Target, a host cell attachment protein from Sphingomonadales: MIIKSGALILVADGRKLMLLRNVGGATAPALAMLVEQEADNPRTHEQGSDRPGRTQSRFGERRSSYSDTDWQEQGEELFAHHAANVLENAAIDEPGSEIIVIADPRTLGELRNLYGKETTPRLKGEIAKDLTGYTSVALASAAIIEAVEAYEPA

Starting design, a 94-residue minibinder: SRRYFEFLKRMVAFAERGEVEELAALFRRARRDDPALFEAAARHFAADIISYRRLLGKPPAKDPLREAGFSRAQKRQRLATYEAVLPVVRELEQ

Structure prediction before any mutation:
């Protein structure tokens, strides 16, 4: 599909989001990153009790339980809600911009129930890919452009 | 294309290391040897400057959020390198 000038692109998974805008043209897109955020999900021992030397914390009283799974899922649902709000705020700030969402299938499923009234009518594509793994704006932008241009809407 | 992706990899690597003259030389070679590649790379370079200025112009993220990717110090280093090279790229575009 074509990335129109001014199009907004949300790229997200359960822990990271990027919001980009096409600051180039439709035939020569170039994406600028407006937001880059990651959920800070501190582990149980995150407090930073830093002991020099070896402290083996392989002390596992592991009991697989529903509570661990439920906690992870609730955190990712809250992050998906945050991502939808970031997108909605950008849509308010950029009236008429087309919107493209790129997320892993689980996050995409959650986002579909969370899009606001400015986002929903402008949504032109939903791409089921996790493209949050890039460490630079230039490389992320190139991968996102490739994924969107190869996408065929149903 | 592969040549375009390889260019972007080198551009980012030079920016990470603060290698201003090497990045300027990379753009000069592209302008001389492959003008279409240069034009595409220059657009991404300009968009990257906009990105880092925007990201660094915001307050640092707080719990339960954090900025993704490299630290703000690393983003400042990349931006400083890009801004030092920007006059070279602008001159080459003329």
């Amino acid at each position: 599909m074509i990335i129109k000038s001014g199009a907004l692109i949300l790229v997200a998974d359960g822990r990271k989001l990027m919001l980009l805008r096409n600051v180039g043209g439709a035939t020569a897109p170039a994406l600028a990153m407006l937001v880059e955020q990651e959920a800070d999900n501190p582990r149980t021992h995150e407090q930073g009790s830093d002991r020099p030397g070896r402290t083996q914390s392989r002390f596992g009283e592991r009991r697989s339980s529903y509570s661990d799974t439920d906690w992870q899922e609730q955190g990712e649902e809250l992050f998906a809600h945050h991502a939808a709000n970031v997108l909605e705020n950008a849509a308010i700030d950029e009236p008429g911009s087309e919107i493209i969402v790129i997320a892993d299938p689980r996050t995409l499923g959650e986002l579909r129930n969370l899009y606001g009234k400015e986002t929903t009518p402008r949504l032109k594509g939903e791409i089921a890919k996790d493209l949050t793994g890039y460490t630079s704006v230039a490389l992320a932008s190139a991968a996102i452009i490739e994924a969107v241009e190869a996408y065929e809407p149903a | 294309s592969r040549r375009y992706f390889e260019f972007l990899k080198r551009m980012v690597a030079f920016a990470e290391r603060g290698e201003v003259e090497e990045l300027a030389a990379l753009f000069r070679r592209a302008r001389r040897d492959d003008p279409a590649l240069f034009e595409a790379a220059a657009r991404h370079f300009a968009a990257d400057i906009i990105s880092y200025r925007r990201l660094l112009g915001k307050p640092p993220a707080k719990d339960p959020l954090r900025e993704a990717g490299f630290s703000r110090a690393q983003k400042r280093q990349r931006l400083a390198t890009y801004e030092a090279v920007l006059p070279v790229v602008r001159e080459l575009e003329q």

The target's site combines a strand running through Leu31–Ala39, a loop and helix around Thr135–Ala143, and a helical patch at Phe79 and His82. All structures and binding effects here are computed, not measured. Each design makes swaps in the template, the best binder so far.

## Design 1: Arg43Met, Leu55His

Binder Arg43 touches target Ala28, and binder Leu55 lies against target Met33 and Val35. What do Arg43Met and Leu55His, both in helix 3, do?

Prediction: Computed binding goes down sharply, so the template stays. The binder cannot be placed reliably, and neither swap can be blamed alone.

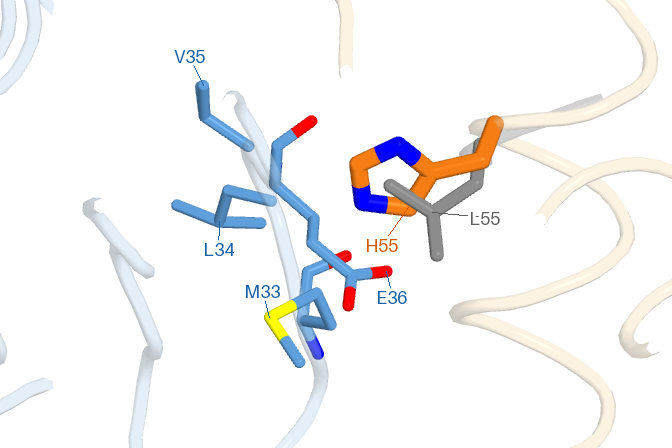
Leu55His, with the old side chain gray, the new one orange and target Met33–Glu36 blue. The close-ups each come from a single predicted structure, whose polar contacts are dashed; the text counts only contacts that most of the models share.

## Design 2: Met11Phe, Tyr52Asp

Met11 in binder helix 1 grazes target Ala138, while Tyr52 in helix 3 covers target Val137. How do Met11Phe and Tyr52Asp fare?

Prediction: The pair is predicted to be very harmful and is dropped. Phe11 meets target Ala138, but Asp52 finds no lasting partner, and binder Asp48 and Arg78 lose contacts. Uncovering the hydrophobic valine may contribute.

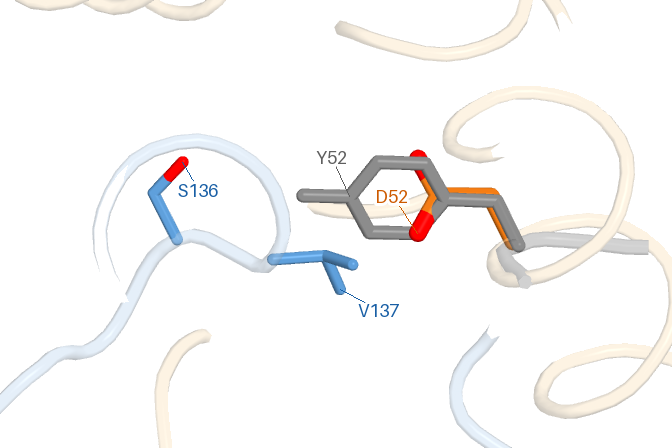
Tyr52Asp beside target Ser136 and Val137.

## Design 3: Leu8Phe, Leu55Lys

Leu8 in binder helix 1 rests on target Ala138, and Leu55 on target Met33 and Val35. What follows from Leu8Phe with Leu55Lys?

Prediction: Predicted affinity is much lower, and the template stands. With no dependable complex, added bulk and added charge both remain suspects.

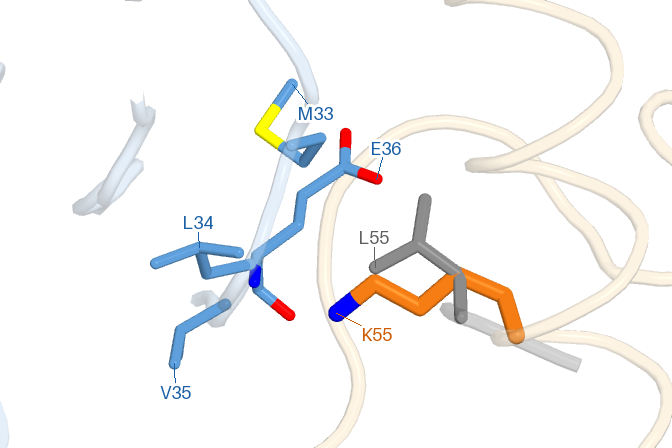
Leu55Lys beside target Met33–Glu36.

## Design 4: Ser51Leu

Ser51 in binder helix 3 touches target Met33 and Val137 and hydrogen-bonds to the Met33 backbone. What does Ser51Leu do?

Prediction: Computed binding goes down steeply, and serine stays. The binding geometry is uncertain, but leucine cannot make that side-chain bond and may be too large.

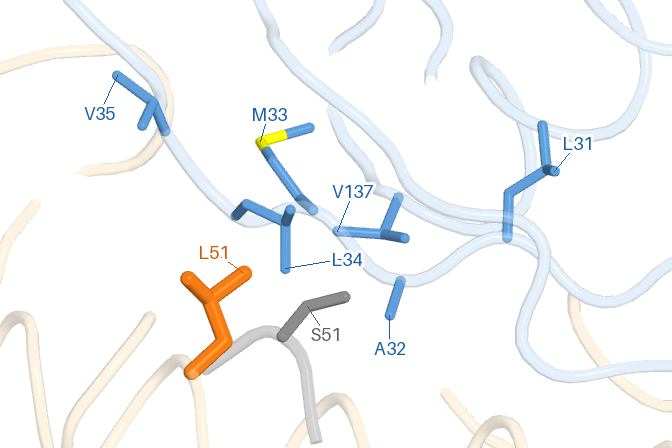
Ser51Leu with target Leu31–Val35 and Val137.

## Design 5: Leu55Thr, Phe70Arg

Binder Leu55 contacts target Met33 and Val35, and Phe70, in a binder loop, leans on target Thr135. What about Leu55Thr with Phe70Arg?

Prediction: Together they are predicted to be very harmful, and neither is kept. No trustworthy arrangement emerges, and losing either hydrophobic side chain could be responsible.

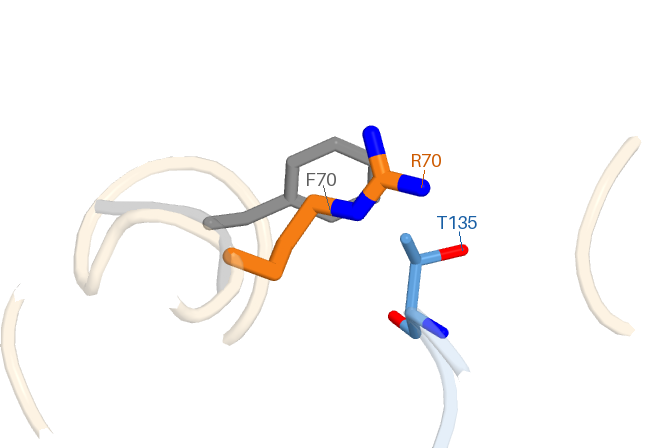
Phe70Arg, overlaid on the template's pose, near target Thr135.

## Design 6: Leu8Met, Asp48Ser

Binder Leu8 touches target Ala138. Asp48 in binder helix 3 contacts target Val137 and Ala138, hydrogen-bonding to the latter's backbone. How do Leu8Met and Asp48Ser fare?

Prediction: Predicted affinity is far lower, so both are discarded. The binder's position is unresolved. Serine might not reach the backbone as aspartate does, but that swap is not tested alone.

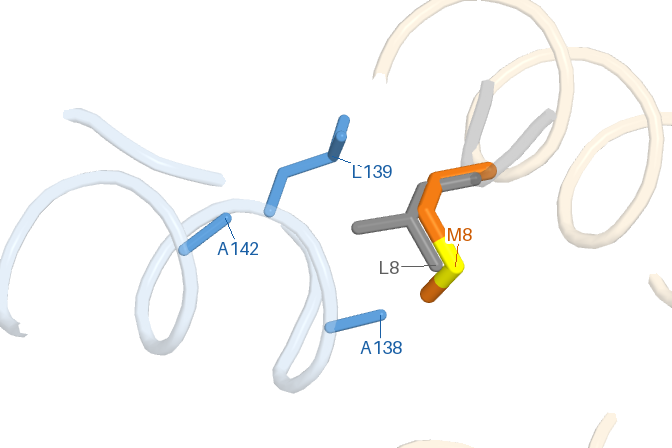
Leu8Met, overlaid on the template's pose, near target Ala138, Leu139 and Ala142.

## Design 7: Phe70Ile

The ring of binder Phe70 sits against target Thr135. What happens with Phe70Ile?

Prediction: Computed binding goes down a long way, and phenylalanine remains. Isoleucine only brushes the threonine, suggesting that the ring's reach or flat face matters.

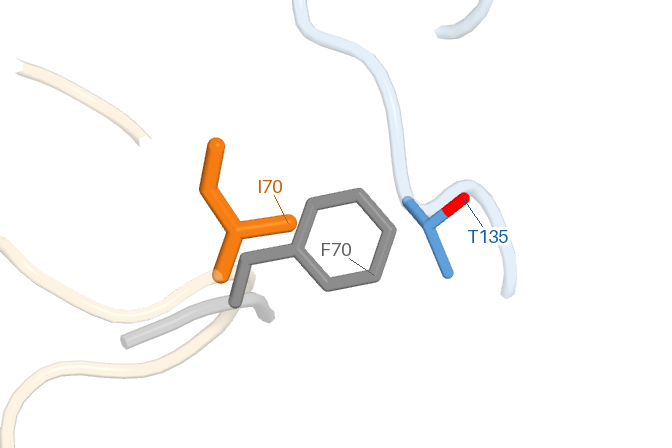
Phe70Ile beside target Thr135.

## Design 8: Ser51Gln

Binder Ser51 bonds to the backbone of target Met33, next to target Val137. How does Ser51Gln compare?

Prediction: The swap is predicted to be very harmful and is rejected. No reliable docking results. Glutamine can form hydrogen bonds, so its length is a likely problem.

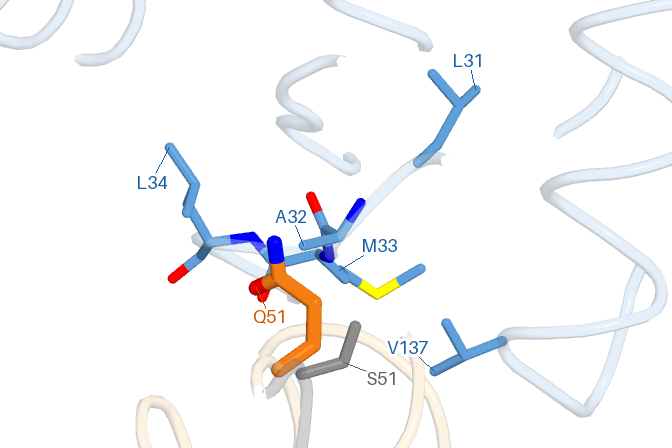
Ser51Gln, overlaid on the template's pose, with target Leu31–Leu34 and Val137.

## Design 9: Arg43Phe, Arg54Ala

In binder helix 3, Arg43 meets target Ala28 and Arg54 meets target Leu34. What do Arg43Phe and Arg54Ala change?

Prediction: Predicted affinity is much lower, and the template holds. Both positions keep their partners, and binder Leu65 adds target Gln37, so the contacts do not explain the drop.

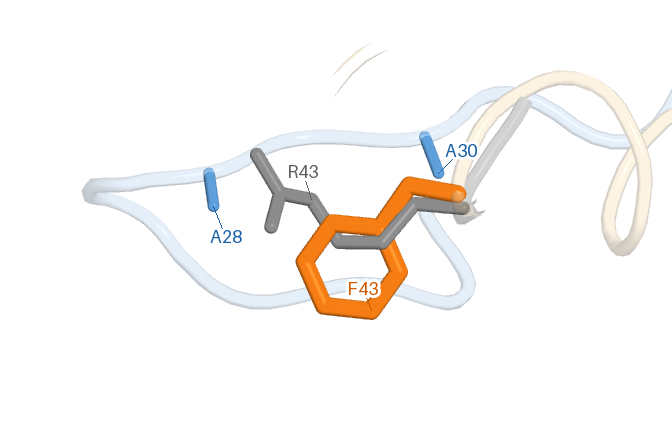
Arg43Phe beside target Ala28 and Ala30.

## Design 10: Val12Asp

Val12 in binder helix 1 rests against target Ser136. What is the effect of Val12Asp?

Prediction: Computed binding goes up sharply, making this the new template. Asp12 only skims the serine. However, binder His44 trades target Ser141 for contact and a hydrogen bond with target Ala138, and binder Phe70 reaches target Ser136, while binder Leu8 and Asp48 lose some packing. The gain may come indirectly, from a shift in fit.

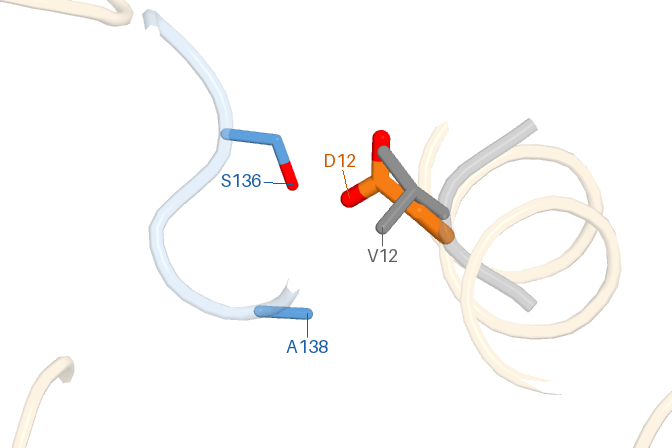
Val12Asp beside target Ser136 and Ala138.

## Design 11: His44Gln, Leu65Phe

His44 in binder helix 3 touches target Ala138 and Ala142, bonding to the Ala138 backbone. Leu65, on the binder's strand, meets target Phe79 and His82. How do His44Gln and Leu65Phe fare?

Prediction: The pair is predicted to be helpful, and both join Asp12 in the template. Gln44 hydrogen-bonds to target Ser141 and the target Leu31 backbone, while Phe65 keeps leucine's partners. Binder Tyr4 and Leu8 gain packing, though binder Lys75 loses its salt bridge to target Glu36. Either the polar bridge or ring-against-ring contact could explain the gain.

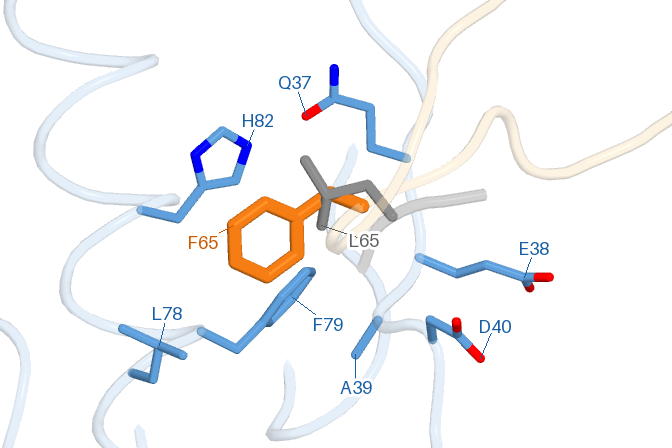
Leu65Phe with target Gln37–Asp40, Leu78, Phe79 and His82.

## Design 12: Ser51Asn

Binder Ser51 still lies against target Met33 and Val137. What does Ser51Asn do?

Prediction: Predicted affinity is far lower, so serine is retained. Asn51 keeps the backbone bond but exchanges target Val137 for Ala32, while binder Ala47 and Ile50 lose their nearby contacts. As with leucine and glutamine, extra size may push the helix away.

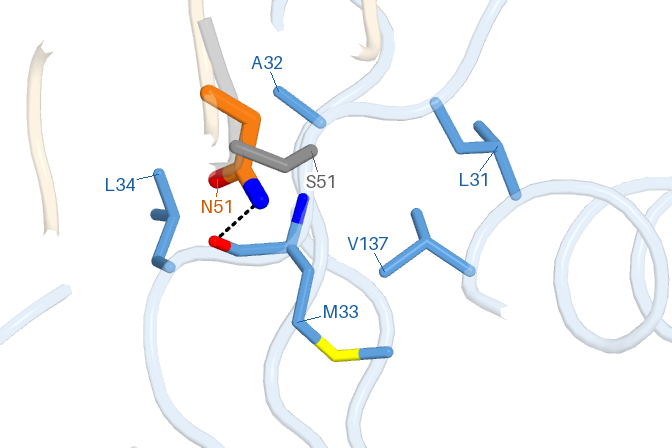
Ser51Asn with target Leu31–Leu34 and Val137.

## Design 13: Asp12Val, Phe65Arg

Binder Asp12 grazes target Ser136, and binder Phe65 contacts target Phe79 and His82. What comes of Asp12Val with Phe65Arg?

Prediction: Computed binding is about level, and the template is unchanged. Val12 regains target Ser136, while Arg65 leaves the aromatic patch and just reaches target His45. Binder Asp48 and Tyr52 gain hydrogen bonds to the target backbone, perhaps offsetting the losses. The benefit of Asp12 may depend on context.

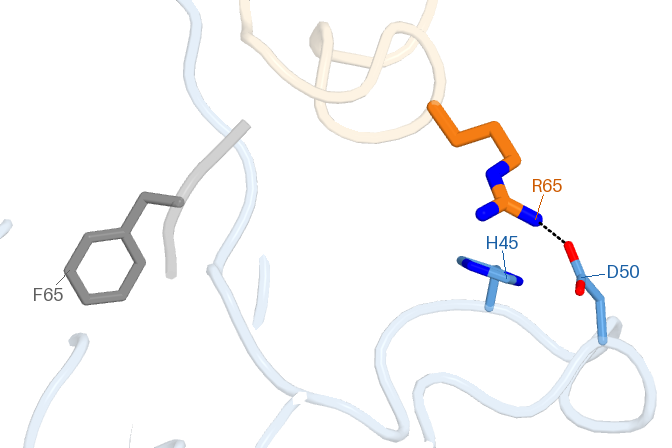
Phe65Arg near target His45 and Asp50, with the old binder overlaid on the new pose.

## Design 14: Pro64Asn

Pro64, in a binder loop, shares a backbone hydrogen bond with target Asp40. How does Pro64Asn fare?

Prediction: It is predicted to be harmless, but brings no clear gain and is not adopted. Asn64 has no stable partner, and binder Asp63 no longer sits near target Asp40. Less charge repulsion may balance the lost bond.

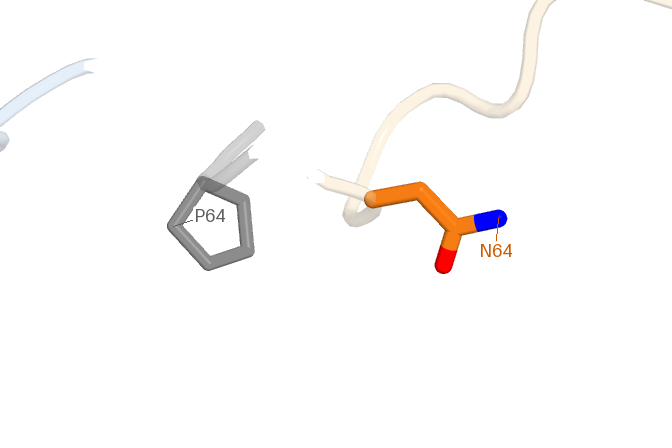
Pro64Asn, with the old binder overlaid on the new pose and no target residue close enough to draw.

## Design 15: Gln44Met

Binder Gln44 links target Leu31 and Ser141 and touches target Ala138. What happens with Gln44Met?

Prediction: Computed binding goes down heavily, and glutamine stays. The complex is too uncertain to interpret, but methionine's similar size points to lost hydrogen bonding.

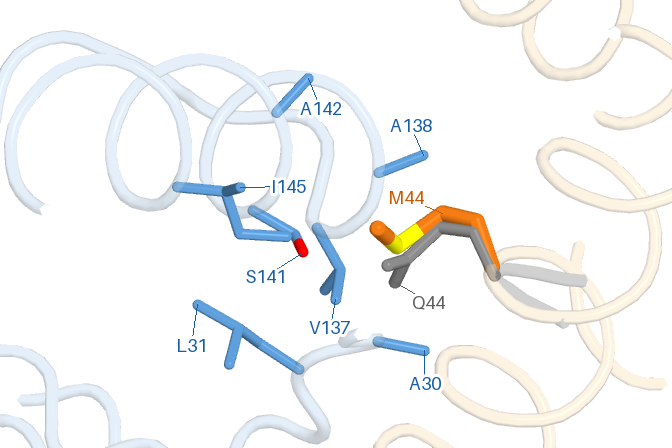
Gln44Met, overlaid on the template's pose, near target Leu31, Ala138 and Ser141.

## Design 16: Leu55Gln

Binder Leu55 covers target Met33 and Val35. What does Leu55Gln do?

Prediction: Predicted affinity is about the same, and the template keeps leucine. Gln55 hydrogen-bonds to the target Met33 backbone and binder Ile50 gains target Val23, while binder Arg54 and Lys58 lose bonds to target Leu34. These changes may cancel, so losing leucine need not explain Designs 1, 3 and 5.

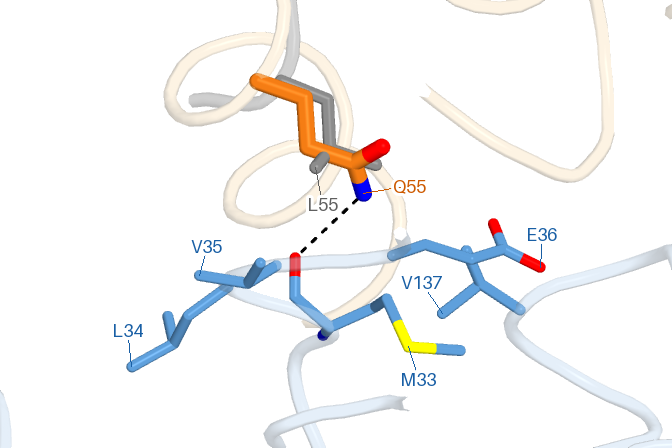
Leu55Gln with target Met33–Glu36 and Val137.

## What this target wants

The best overall is Design 11, carrying Val12Asp, His44Gln and Leu65Phe, with computed binding far above the start: SRRYFEFLKRMDAFAERGEVEELAALFRRARRDDPALFEAAARQFAADIISYRRLLGKPPAKDPFREAGFSRAQKRQRLATYEAVLPVVRELEQ

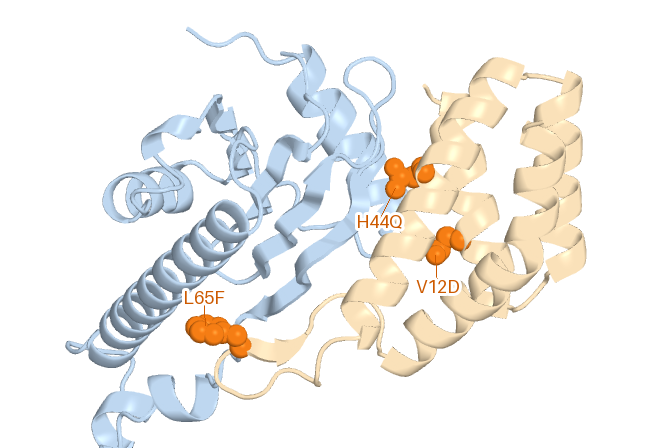
The final complex, target pale blue and binder pale orange, with the changed side chains as orange spheres.

The predictions favor binder helix 3 lying between the target's strand and its Val137–Ser141 stretch. The clearest preferences are a small hydrogen-bonding serine at binder position 51 and a polar bridging residue, such as glutamine, at 44. Binder Asp48 and Tyr52 also seem worth keeping, though they change only in paired swaps.

Elsewhere on the binder, the predictions favor phenylalanine at 70 against target Thr135 and, at least in the starting context, aspartate at 12. Binder helix 1 supplies hydrophobic packing, while binder Arg66 and Ala68 pair with the target strand's backbone. Binder positions 55 and 64, and possibly 65, accept some polar replacements.

The swaps to avoid, by these predictions, are larger side chains at 51, a nonpolar replacement at 44, a shorter branched residue at 70, and Arg43Phe combined with Arg54Ala.